Interviewer: The target is a DUF3800 domain-containing protein from Actinomycetota.

Target sequence: MTELLAYVDESERPGRYLMSCVVIDRADAGRARSAARGLLLPGQRRLRFHSESDRRQRSLVADLLAIDVGASVFVCRSAPGRRTAQARAACLAAIVVDLQSTGEPVRLTLESRHNQDADDHPIIWAARRPTPPLTYEHVSGAGEPLLWLADAYAWLVGAGGDWQRRLGNSVRVIDVG

Starting binder: GIDLDDPEDMKKLAEELAEEAEARGNDDLVLLAVAAISLARQLIRSGSDDENSEQRREVARRMLKQLIEALKESQ

Predicted structure:
Amino acid sequence: MTELLAYVDESERPGRYLMSCVVIDRADAGRARSAARGLLLPGQRRLRFHSESDRRQRSLVADLLAIDVGASVFVCRSAPGRRTAQARAACLAAIVVDLQSTGEPVRLTLESRHNQDADDHPIIWAARRPTPPLTYEHVSGAGEPLLWLADAYAWLVGAGGDWQRRLGNSVRVIDVG
Amino acid sequence: GIDLDDPEDMKKLAEELAEEAEARGNDDLVLLAVAAISLARQLIRSGSDDENSEQRREVARRMLKQLIEALKESQ
Repeated sequence: MTELLAYVDESERPGRYLMSCVVIDRADAGRARSAARGLLLPGQRRLRFHSESDRRQRSLVADLLAIDVGASVFVCRSAPGRRTAQARAACLAAIVVDLQSTGEPVRLTLESRHNQDADDHPIIWAARRPTPPLTYEHVSGAGEPLLWLADAYAWLVGAGGDWQRRLGNSVRVIDVG
Repeated sequence: GIDLDDPEDMKKLAEELAEEAEARGNDDLVLLAVAAISLARQLIRSGSDDENSEQRREVARRMLKQLIEALKESQ
């Protein structure tokens, strides 16, 4: 029985809202988490890609690519009258469609946002088909290394330029705006 | 008439429903309409060749039906 685990993080940039989604078979998740924890410097409790030095960020990209996850980044460009919540709704609907299109059961994990977690429910519910099953939860990011990967992919695509080019074909970028 | 299999018609309807939801101050319905607009735009961009187009069409259609029903009930 195959079950997929999906981990989502957002990045808000001038002119763009991004939501990354990293996907892995549940059977492989333990190895991926161990690999991600192995990237920590002594004393670090979590990896926050944007907080690392430029030199370490360059080294981390190769290490991140070595961790075998499926990565997608959904991008919603700014438009007149579009707010952050609207951009997020567009990205979330696309993520749910994409995840269920795999044909496998999925557990979707989002990083918790103060007083905003319930806002995701109407969108996820509306986008969700009855089959295959999709469940979701909001968690704190500190204890889940697979959310650190989602954070890094969102940052790298959001930064664009050379950072995005270093990802090559390892990431799908989807325009939802 | 409106053809809910035509992504351009889906987009126009979703935009009208977004304006109505905005006028009523219903933030949840505005978000739902924006998601439907986004799915319709993706269908327009990709055409029938996208592997997820049937699922996007199904979800967009369901969102539009939910919007119509909710706006009627709140009259």

Designer: All the structures and binding effects here are computed, and confirming them would take experiments.

Interviewer: With the starting binder as the reference, what comes of changing valine 34 to leucine in its second helix and glutamine 66 to leucine in its third?

Designer: That design is predicted to bind far worse. In the reference, the binder's Val34 rests against target Gln86, and its Gln66 grazes target Ala126. The new design cannot be placed reliably on the target, so its contacts offer no explanation.

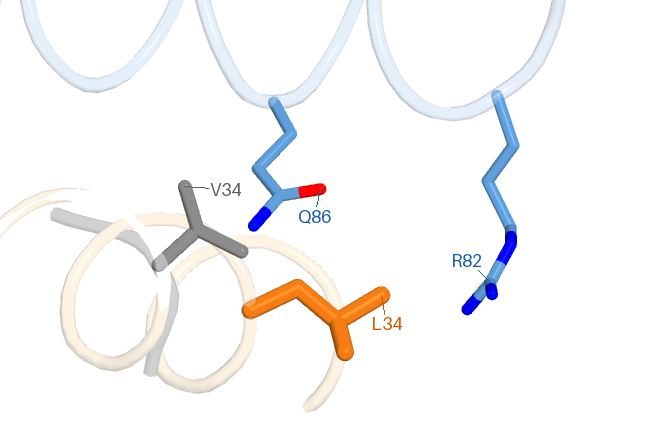
Valine 34 to leucine near target Arg82 and Gln86, with the old side chain gray, the new one orange and target residues blue. In every panel, a dashed line is a polar contact in that particular model; a bond that most other predictions lack is treated as absent in the text.

Interviewer: What about glutamine 42 to asparagine, glutamate 58 to aspartate, arginine 62 to aspartate and glutamine 66 to valine?

Designer: Together they are predicted to impair binding severely. The binder's Gln42 originally meets target Val176, while its Glu58 and Arg62 engage the target's Arg128–Arg129 loop. No dependable complex emerges, but aspartate could not donate Arg62's hydrogen bond to that loop's backbone, which may contribute.

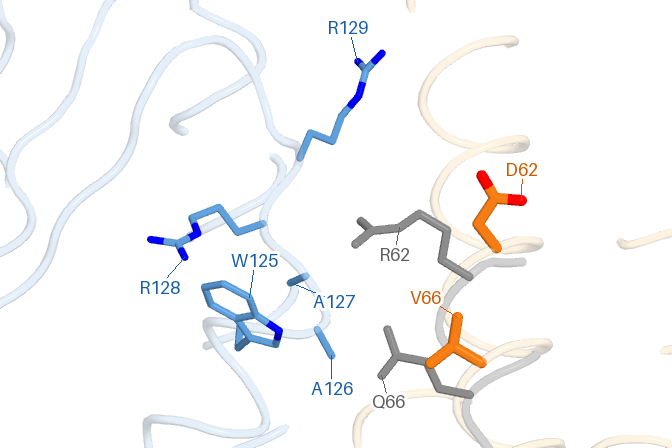
Arginine 62 to aspartate and glutamine 66 to valine, overlaid on the reference pose beside target Trp125 through Arg129.

Interviewer: And valine 30 to lysine, serine 38 to asparagine, glutamine 42 to phenylalanine and methionine 63 to isoleucine?

Designer: This design is predicted to bind much worse, and its placement is uncertain. Ser38, in the binder's second helix, normally sits against target Ala90 and hydrogen-bonds to the backbone of target Val176. Met63, in the third, covers target Ala126 and Ala127. Larger or branched side chains may fit these close approaches poorly.

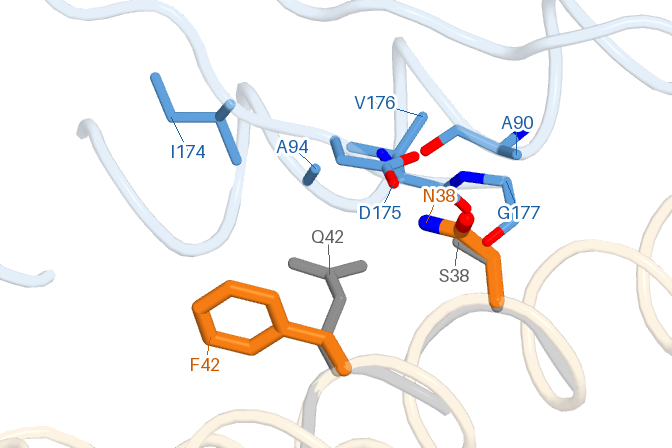
Glutamine 42 to phenylalanine and serine 38 to asparagine, overlaid on the reference pose near target Ala90 and Val176.

Interviewer: Suppose we change alanine 35 to valine, serine 38 to leucine, arginine 45 to asparagine and glutamate 58 to tryptophan.

Designer: Predicted binding is far worse, with no trustworthy arrangement. The binder's Ala35 and Ser38 face the target helix around Ala90, where added bulk could hold the proteins apart. Asparagine may also fall short of the backbone at target Asp175 and Gly177, which binder Arg45 reaches with hydrogen bonds.

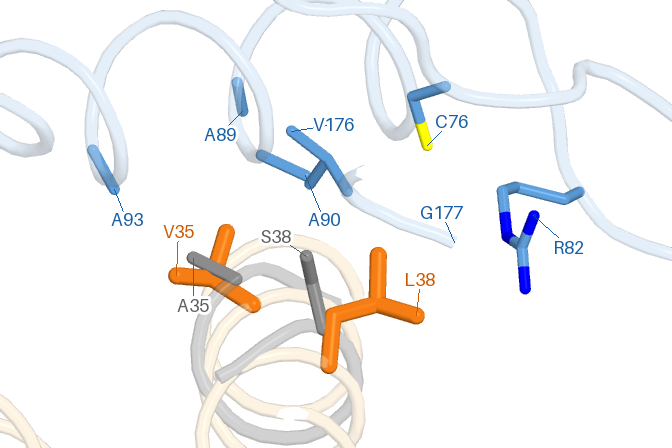
Serine 38 to leucine and alanine 35 to valine, near target Ala89, Ala90, Ala93 and Val176.

Interviewer: How about leucine 31 to threonine, arginine 41 to glutamine, glutamine 42 to arginine and glutamine 55 to methionine?

Designer: These replacements are predicted to impair binding. Binder Leu31 lies against target Ala85, Gln86 and Ala89, which threonine only brushes. The binder shifts: its Arg42 forms a salt bridge with target Asp175, and position 55 moves from target Arg129 to Val176. However, its Ser38 and Arg45 lose their hydrogen bonds to the target backbone at Val176 and Asp175, which may outweigh the gains.

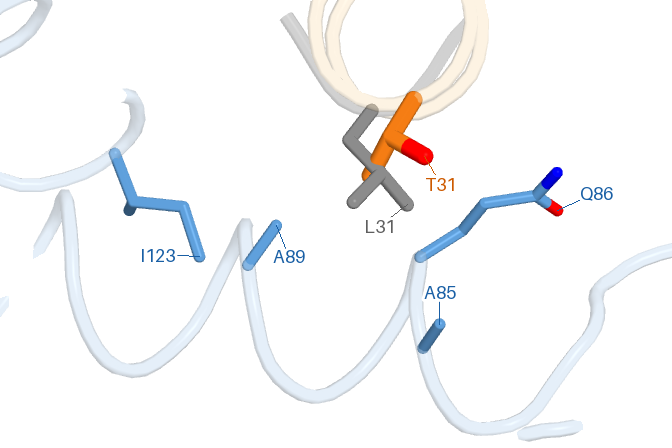
Leucine 31 to threonine, with target Ala85, Gln86, Ala89 and Ile123.

Interviewer: What happens with leucine 39 to arginine and glutamine 66 to methionine?

Designer: The pair is predicted to bind far worse. Leu39, in the binder's second helix, lightly touches target Val97. Putting a charge beside that nonpolar side chain could be costly, though there is no reliable complex to show it.

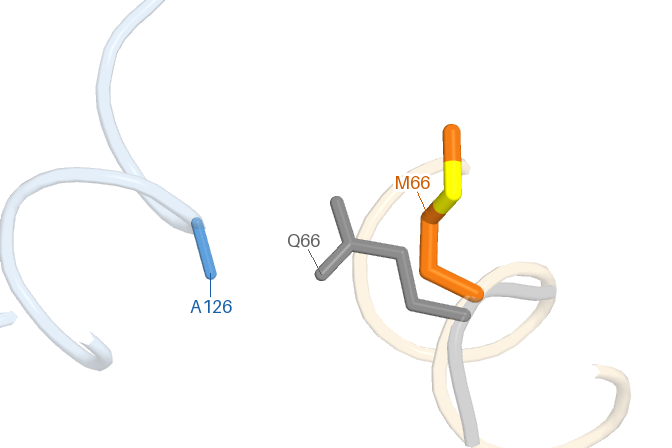
Glutamine 66 to methionine, overlaid on the reference pose beside target Ala126.

Interviewer: And leucine 31 to methionine, leucine 39 to phenylalanine, glutamine 42 to glutamate and arginine 62 to glutamate?

Designer: They are predicted to impair binding greatly, leaving the pose unresolved. The leucine replacements reshape the surface facing target Ala85, Ala89 and Val97, and binder Glu62 cannot donate a hydrogen bond to target Arg128. Any of these might matter.

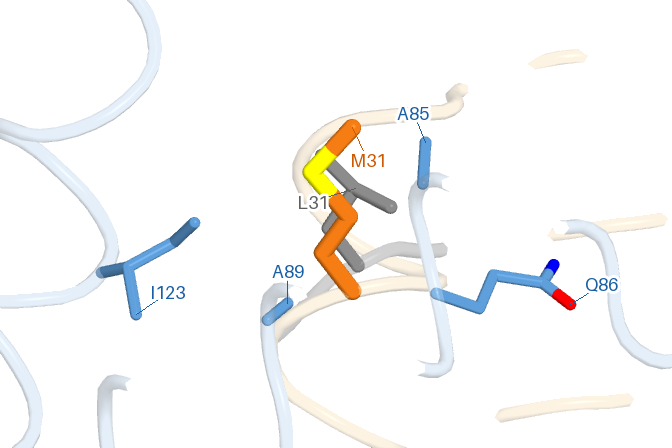
Leucine 31 to methionine, with target Ala85, Gln86, Ala89 and Ile123.

Interviewer: What do leucine 32 to asparagine and leucine 39 to tryptophan do?

Designer: The design is predicted to bind much worse, so the starting binder is still the reference. Its Leu32 skims target Ile123 and Ala126, as its Leu39 does target Val97. The new placement is uncertain, but asparagine may be too polar for this surface, or tryptophan too large.

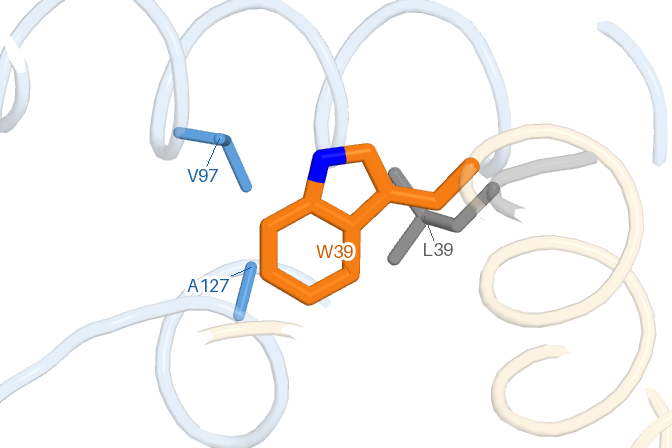
Leucine 39 to tryptophan, with target Val97 and Ala127.

Interviewer: What about asparagine 52 to leucine and glutamate 58 to aspartate, both in the third helix?

Designer: This design is predicted to bind better and becomes the reference. Binder position 52 trades a hydrogen bond to target Asp98 for light contact with target Val97, Asp98 and Ser101. Where binder Glu58 simply leaned on target Arg129, the shorter aspartate forms a salt bridge. That charge pairing plausibly helps, though either replacement could be responsible.

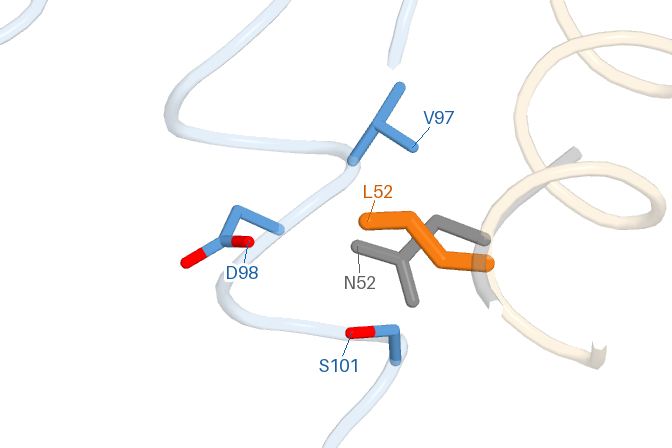
Asparagine 52 to leucine, with target Val97, Asp98 and Ser101.

Interviewer: From there, how do valine 34 to threonine and methionine 63 to phenylalanine fare?

Designer: They are predicted to impair binding. Binder Thr34 stays against target Gln86 and adds a hydrogen bond, while binder Phe63 reaches target Ala93 as well as Ala126 and Ala127. These added contacts do not explain the loss. Perhaps a rigid ring suits this alanine patch less than flexible methionine.

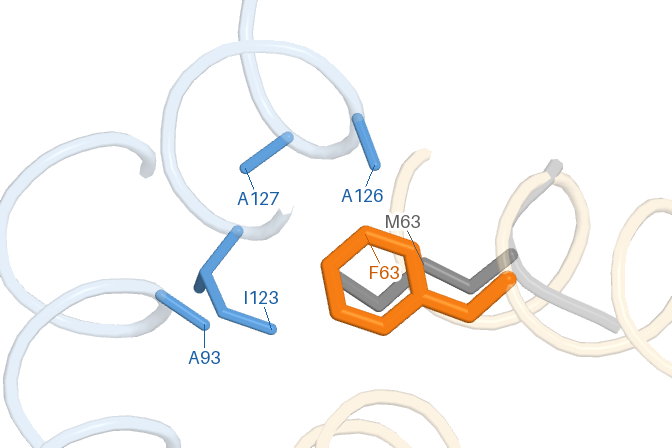
Methionine 63 to phenylalanine, with target Ala93, Ile123, Ala126 and Ala127.

Interviewer: And serine 38 to alanine, arginine 41 to glutamine, aspartate 58 to glutamate and arginine 62 to asparagine?

Designer: That combination is predicted to bind far worse. Binder Ala38 still meets target Ala90 but lacks the hydroxyl that bonded to target Val176. The salt bridge to target Arg129 disappears, as do hydrogen bonds to the target backbone at Arg128 and Gly177. Weakening the polar attachments of both helices probably accounts for the drop.

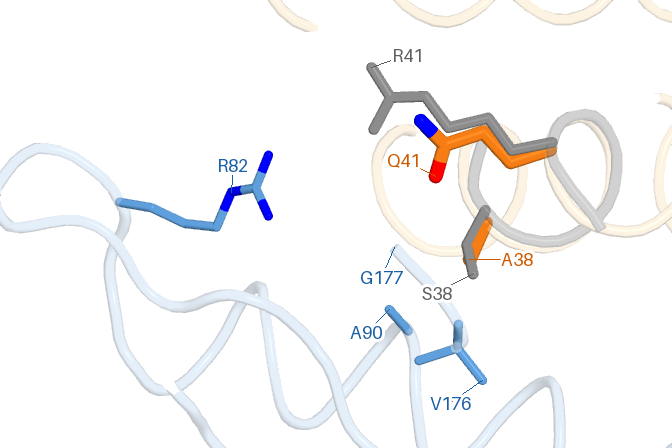
Serine 38 to alanine and arginine 41 to glutamine, with target Arg82, Ala90, Val176 and Gly177.

Interviewer: What comes of glutamine 55 to leucine with arginine 62 to asparagine?

Designer: Binding is predicted to be worse. Binder Leu55 remains against target Ser101 and Arg129, but cannot make glutamine's hydrogen bond to the Ser101 backbone. Binder Asn62 has no lasting contact, giving up the bond to target Arg128. The third helix may therefore be held less securely.

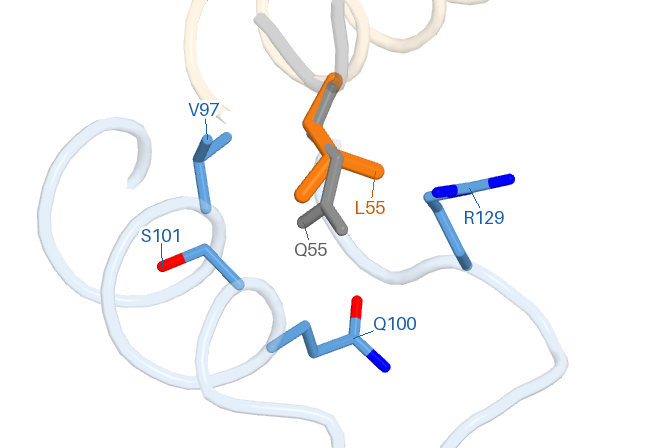
Glutamine 55 to leucine, with target Val97, Gln100, Ser101 and Arg129.

Interviewer: And valine 34 to threonine with arginine 62 to asparagine?

Designer: This design is predicted to bind about as well as the reference, which stays. Binder Thr34 hydrogen-bonds to target Gln86, and binder Val30 settles against the same residue. Binder Asn62 loses the bond to target Arg128 and only grazes target Ala126. A gain and a loss may cancel, or both may be small.

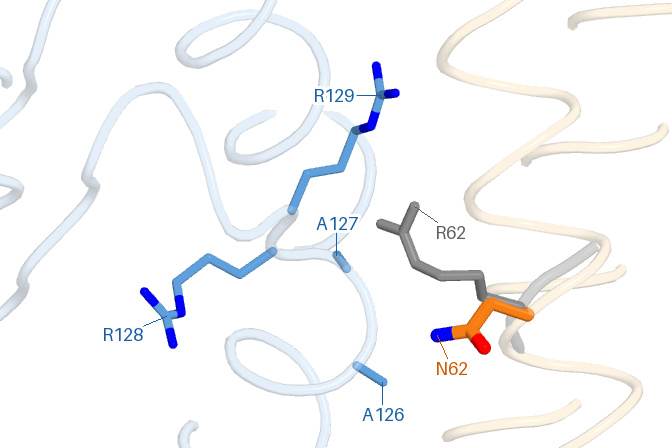
Arginine 62 to asparagine, with target Ala126 through Arg129.

Interviewer: How about glutamine 42 to phenylalanine, aspartate 58 to glutamate, arginine 62 to lysine and glutamine 66 to arginine?

Designer: These are predicted to impair binding severely. They alter the residues meeting target Val176 and the Arg128–Arg129 loop, and add positive charge near that already positive loop. Repulsion is possible, but without a dependable pose the cause remains open.

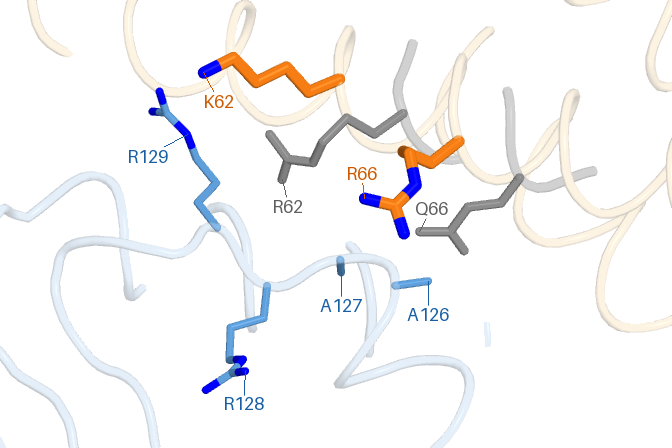
Glutamine 66 to arginine and arginine 62 to lysine, overlaid on the reference pose beside target Ala126 through Arg129.

Interviewer: What about aspartate 28 to lysine, valine 34 to threonine, serine 53 to alanine and valine 59 to alanine?

Designer: Together they are predicted to improve binding, and this design becomes the reference. In the binder's second helix, Lys28 makes a new contact with target Pro122, and Thr34 hydrogen-bonds to target Gln86. In the third, position 53 still has no steady partner, while Ala59 keeps target Ala127 but releases Val97 and Arg129.

Other residues take these up: binder Leu52 settles onto target Val97, and binder Glu51 forms a salt bridge with target Arg129. The smaller alanine may let the helix seat better, though no replacement can be credited alone.

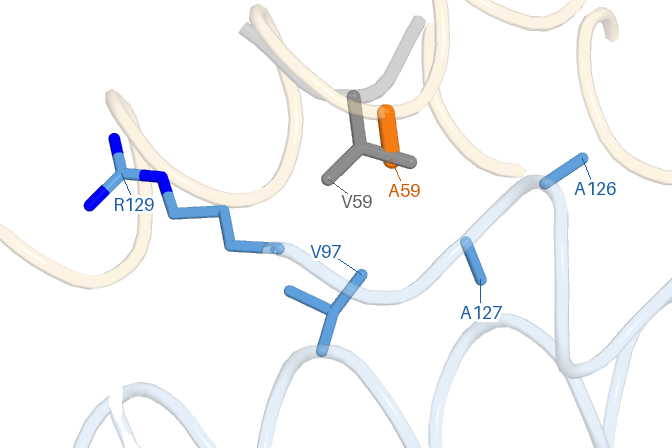
Valine 59 to alanine, with target Val97, Ala126, Ala127 and Arg129.

Interviewer: On this reference, what do glutamine 55 to leucine and arginine 62 to asparagine do?

Designer: They are predicted to leave binding roughly unchanged, and are not kept. Binder Leu55 gives up hydrogen bonds to target Gln100 and Arg129, while binder Asn62 retains only the backbone bond to target Ala126. The same pair was unfavorable earlier, so the surrounding interface may now cushion the losses.

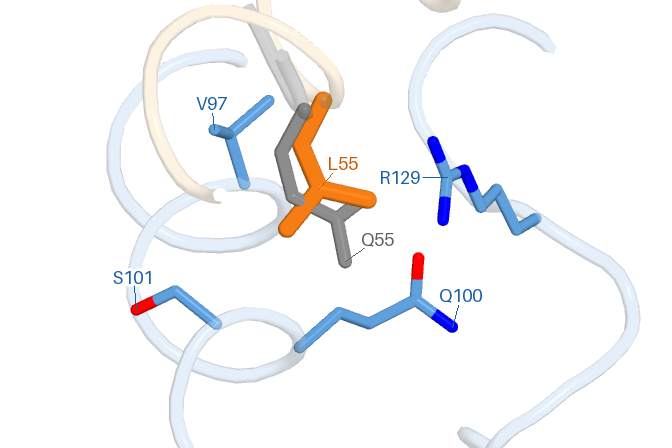
Glutamine 55 to leucine, with target Val97, Gln100, Ser101 and Arg129.

Interviewer: And serine 38 to glutamine with arginine 62 to glutamate?

Designer: That design is predicted to bind far worse. Binder Gln38 touches target Ala90 and Val176 without serine's hydrogen bond, and binder Glu62 rests on target Ala126 without arginine's backbone bonds. The binder's Gln42 also leaves target Val176, and its Arg45 loses the bond to target Gly177, suggesting that the disturbance spreads along the helix.

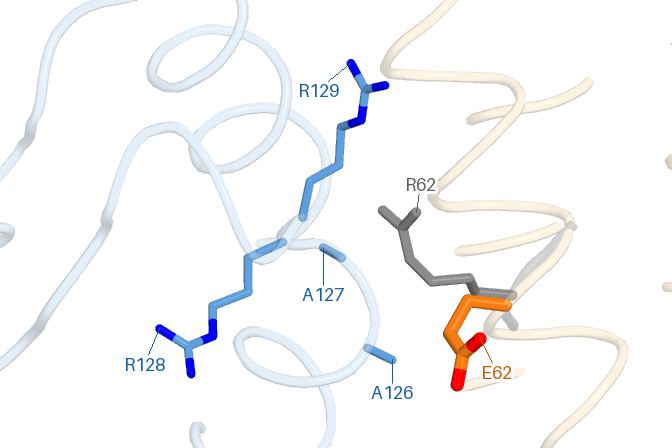
Arginine 62 to glutamate, with target Ala126 through Arg129.

Interviewer: What happens with glutamate 22 to isoleucine, arginine 41 to glutamate, glutamate 51 to alanine and arginine 56 to methionine?

Designer: They are predicted to impair binding. Position 22, in the binder's first helix, loses a faint contact with target Gln86. Binder Glu41 removes a like charge near target Arg82 but forms no steady pairing with it. Binder Ala51 forfeits the salt bridge to target Arg129, and binder Met56 loosens the contact with target Val97. Those losses may outweigh any relief from repulsion.

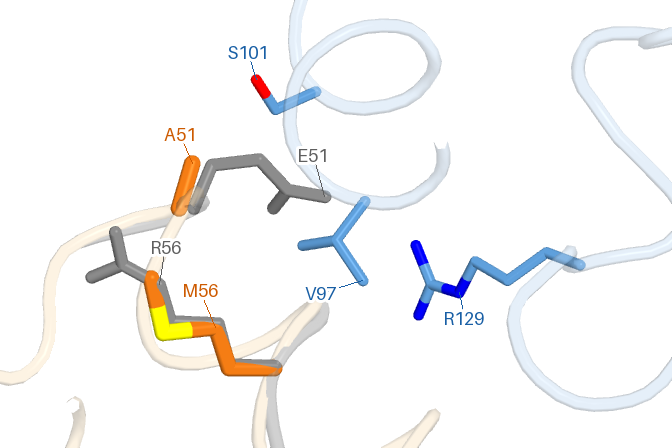
Arginine 56 to methionine and glutamate 51 to alanine, with target Val97, Ser101 and Arg129.

Interviewer: Which design is best overall?

Designer: The one carrying Lys28, Thr34, Leu52, Ala53, Asp58 and Ala59. It is predicted to bind far better than the starting binder, with a confidently modelled interface.

Final sequence: GIDLDDPEDMKKLAEELAEEAEARGNDKLVLLATAAISLARQLIRSGSDDELAEQRRDAARRMLKQLIEALKESQ

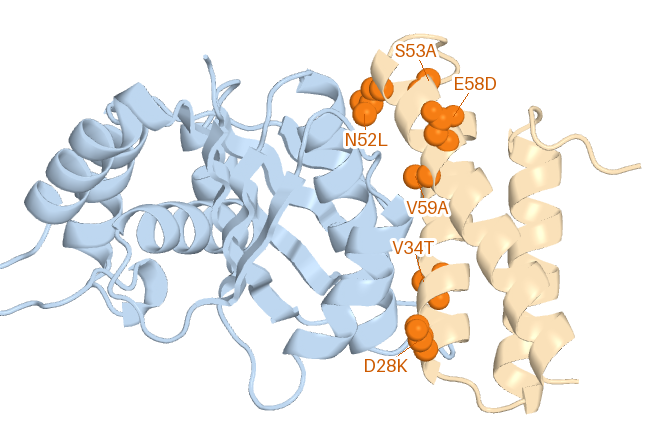
The whole final complex, with the target pale blue, the binder pale orange and side chains that differ from the start as orange spheres.

Interviewer: So what does this target want from a binder?

Designer: The predictions favor two helices that combine close packing with hydrogen bonds to the target's backbone. On the binder's second helix, Val30, Leu31 and Thr34 gather around target Gln86, flanked by Asp27 pairing with target Arg83 and Lys28 meeting target Pro122. A small hydroxyl at 38, glutamine at 42 and a long arginine at 45 hold the target's Asp175–Gly177 stretch.

On the third helix, they favor acidic side chains at 51 and 58 around target Arg129, leucine at 52 against target Val97, and small Ala59 and flexible Met63 against target Ala127. Gln55 and Arg62 supply backbone hydrogen bonds, although leucine and asparagine there are tolerated in some settings.

They disfavor designs that replace the binder's Ser38, Gln42 or Met63, put an acid at 62, or place an aromatic or positively charged residue at 39. Because the replacements all come in groups, these preferences are inferences from combinations.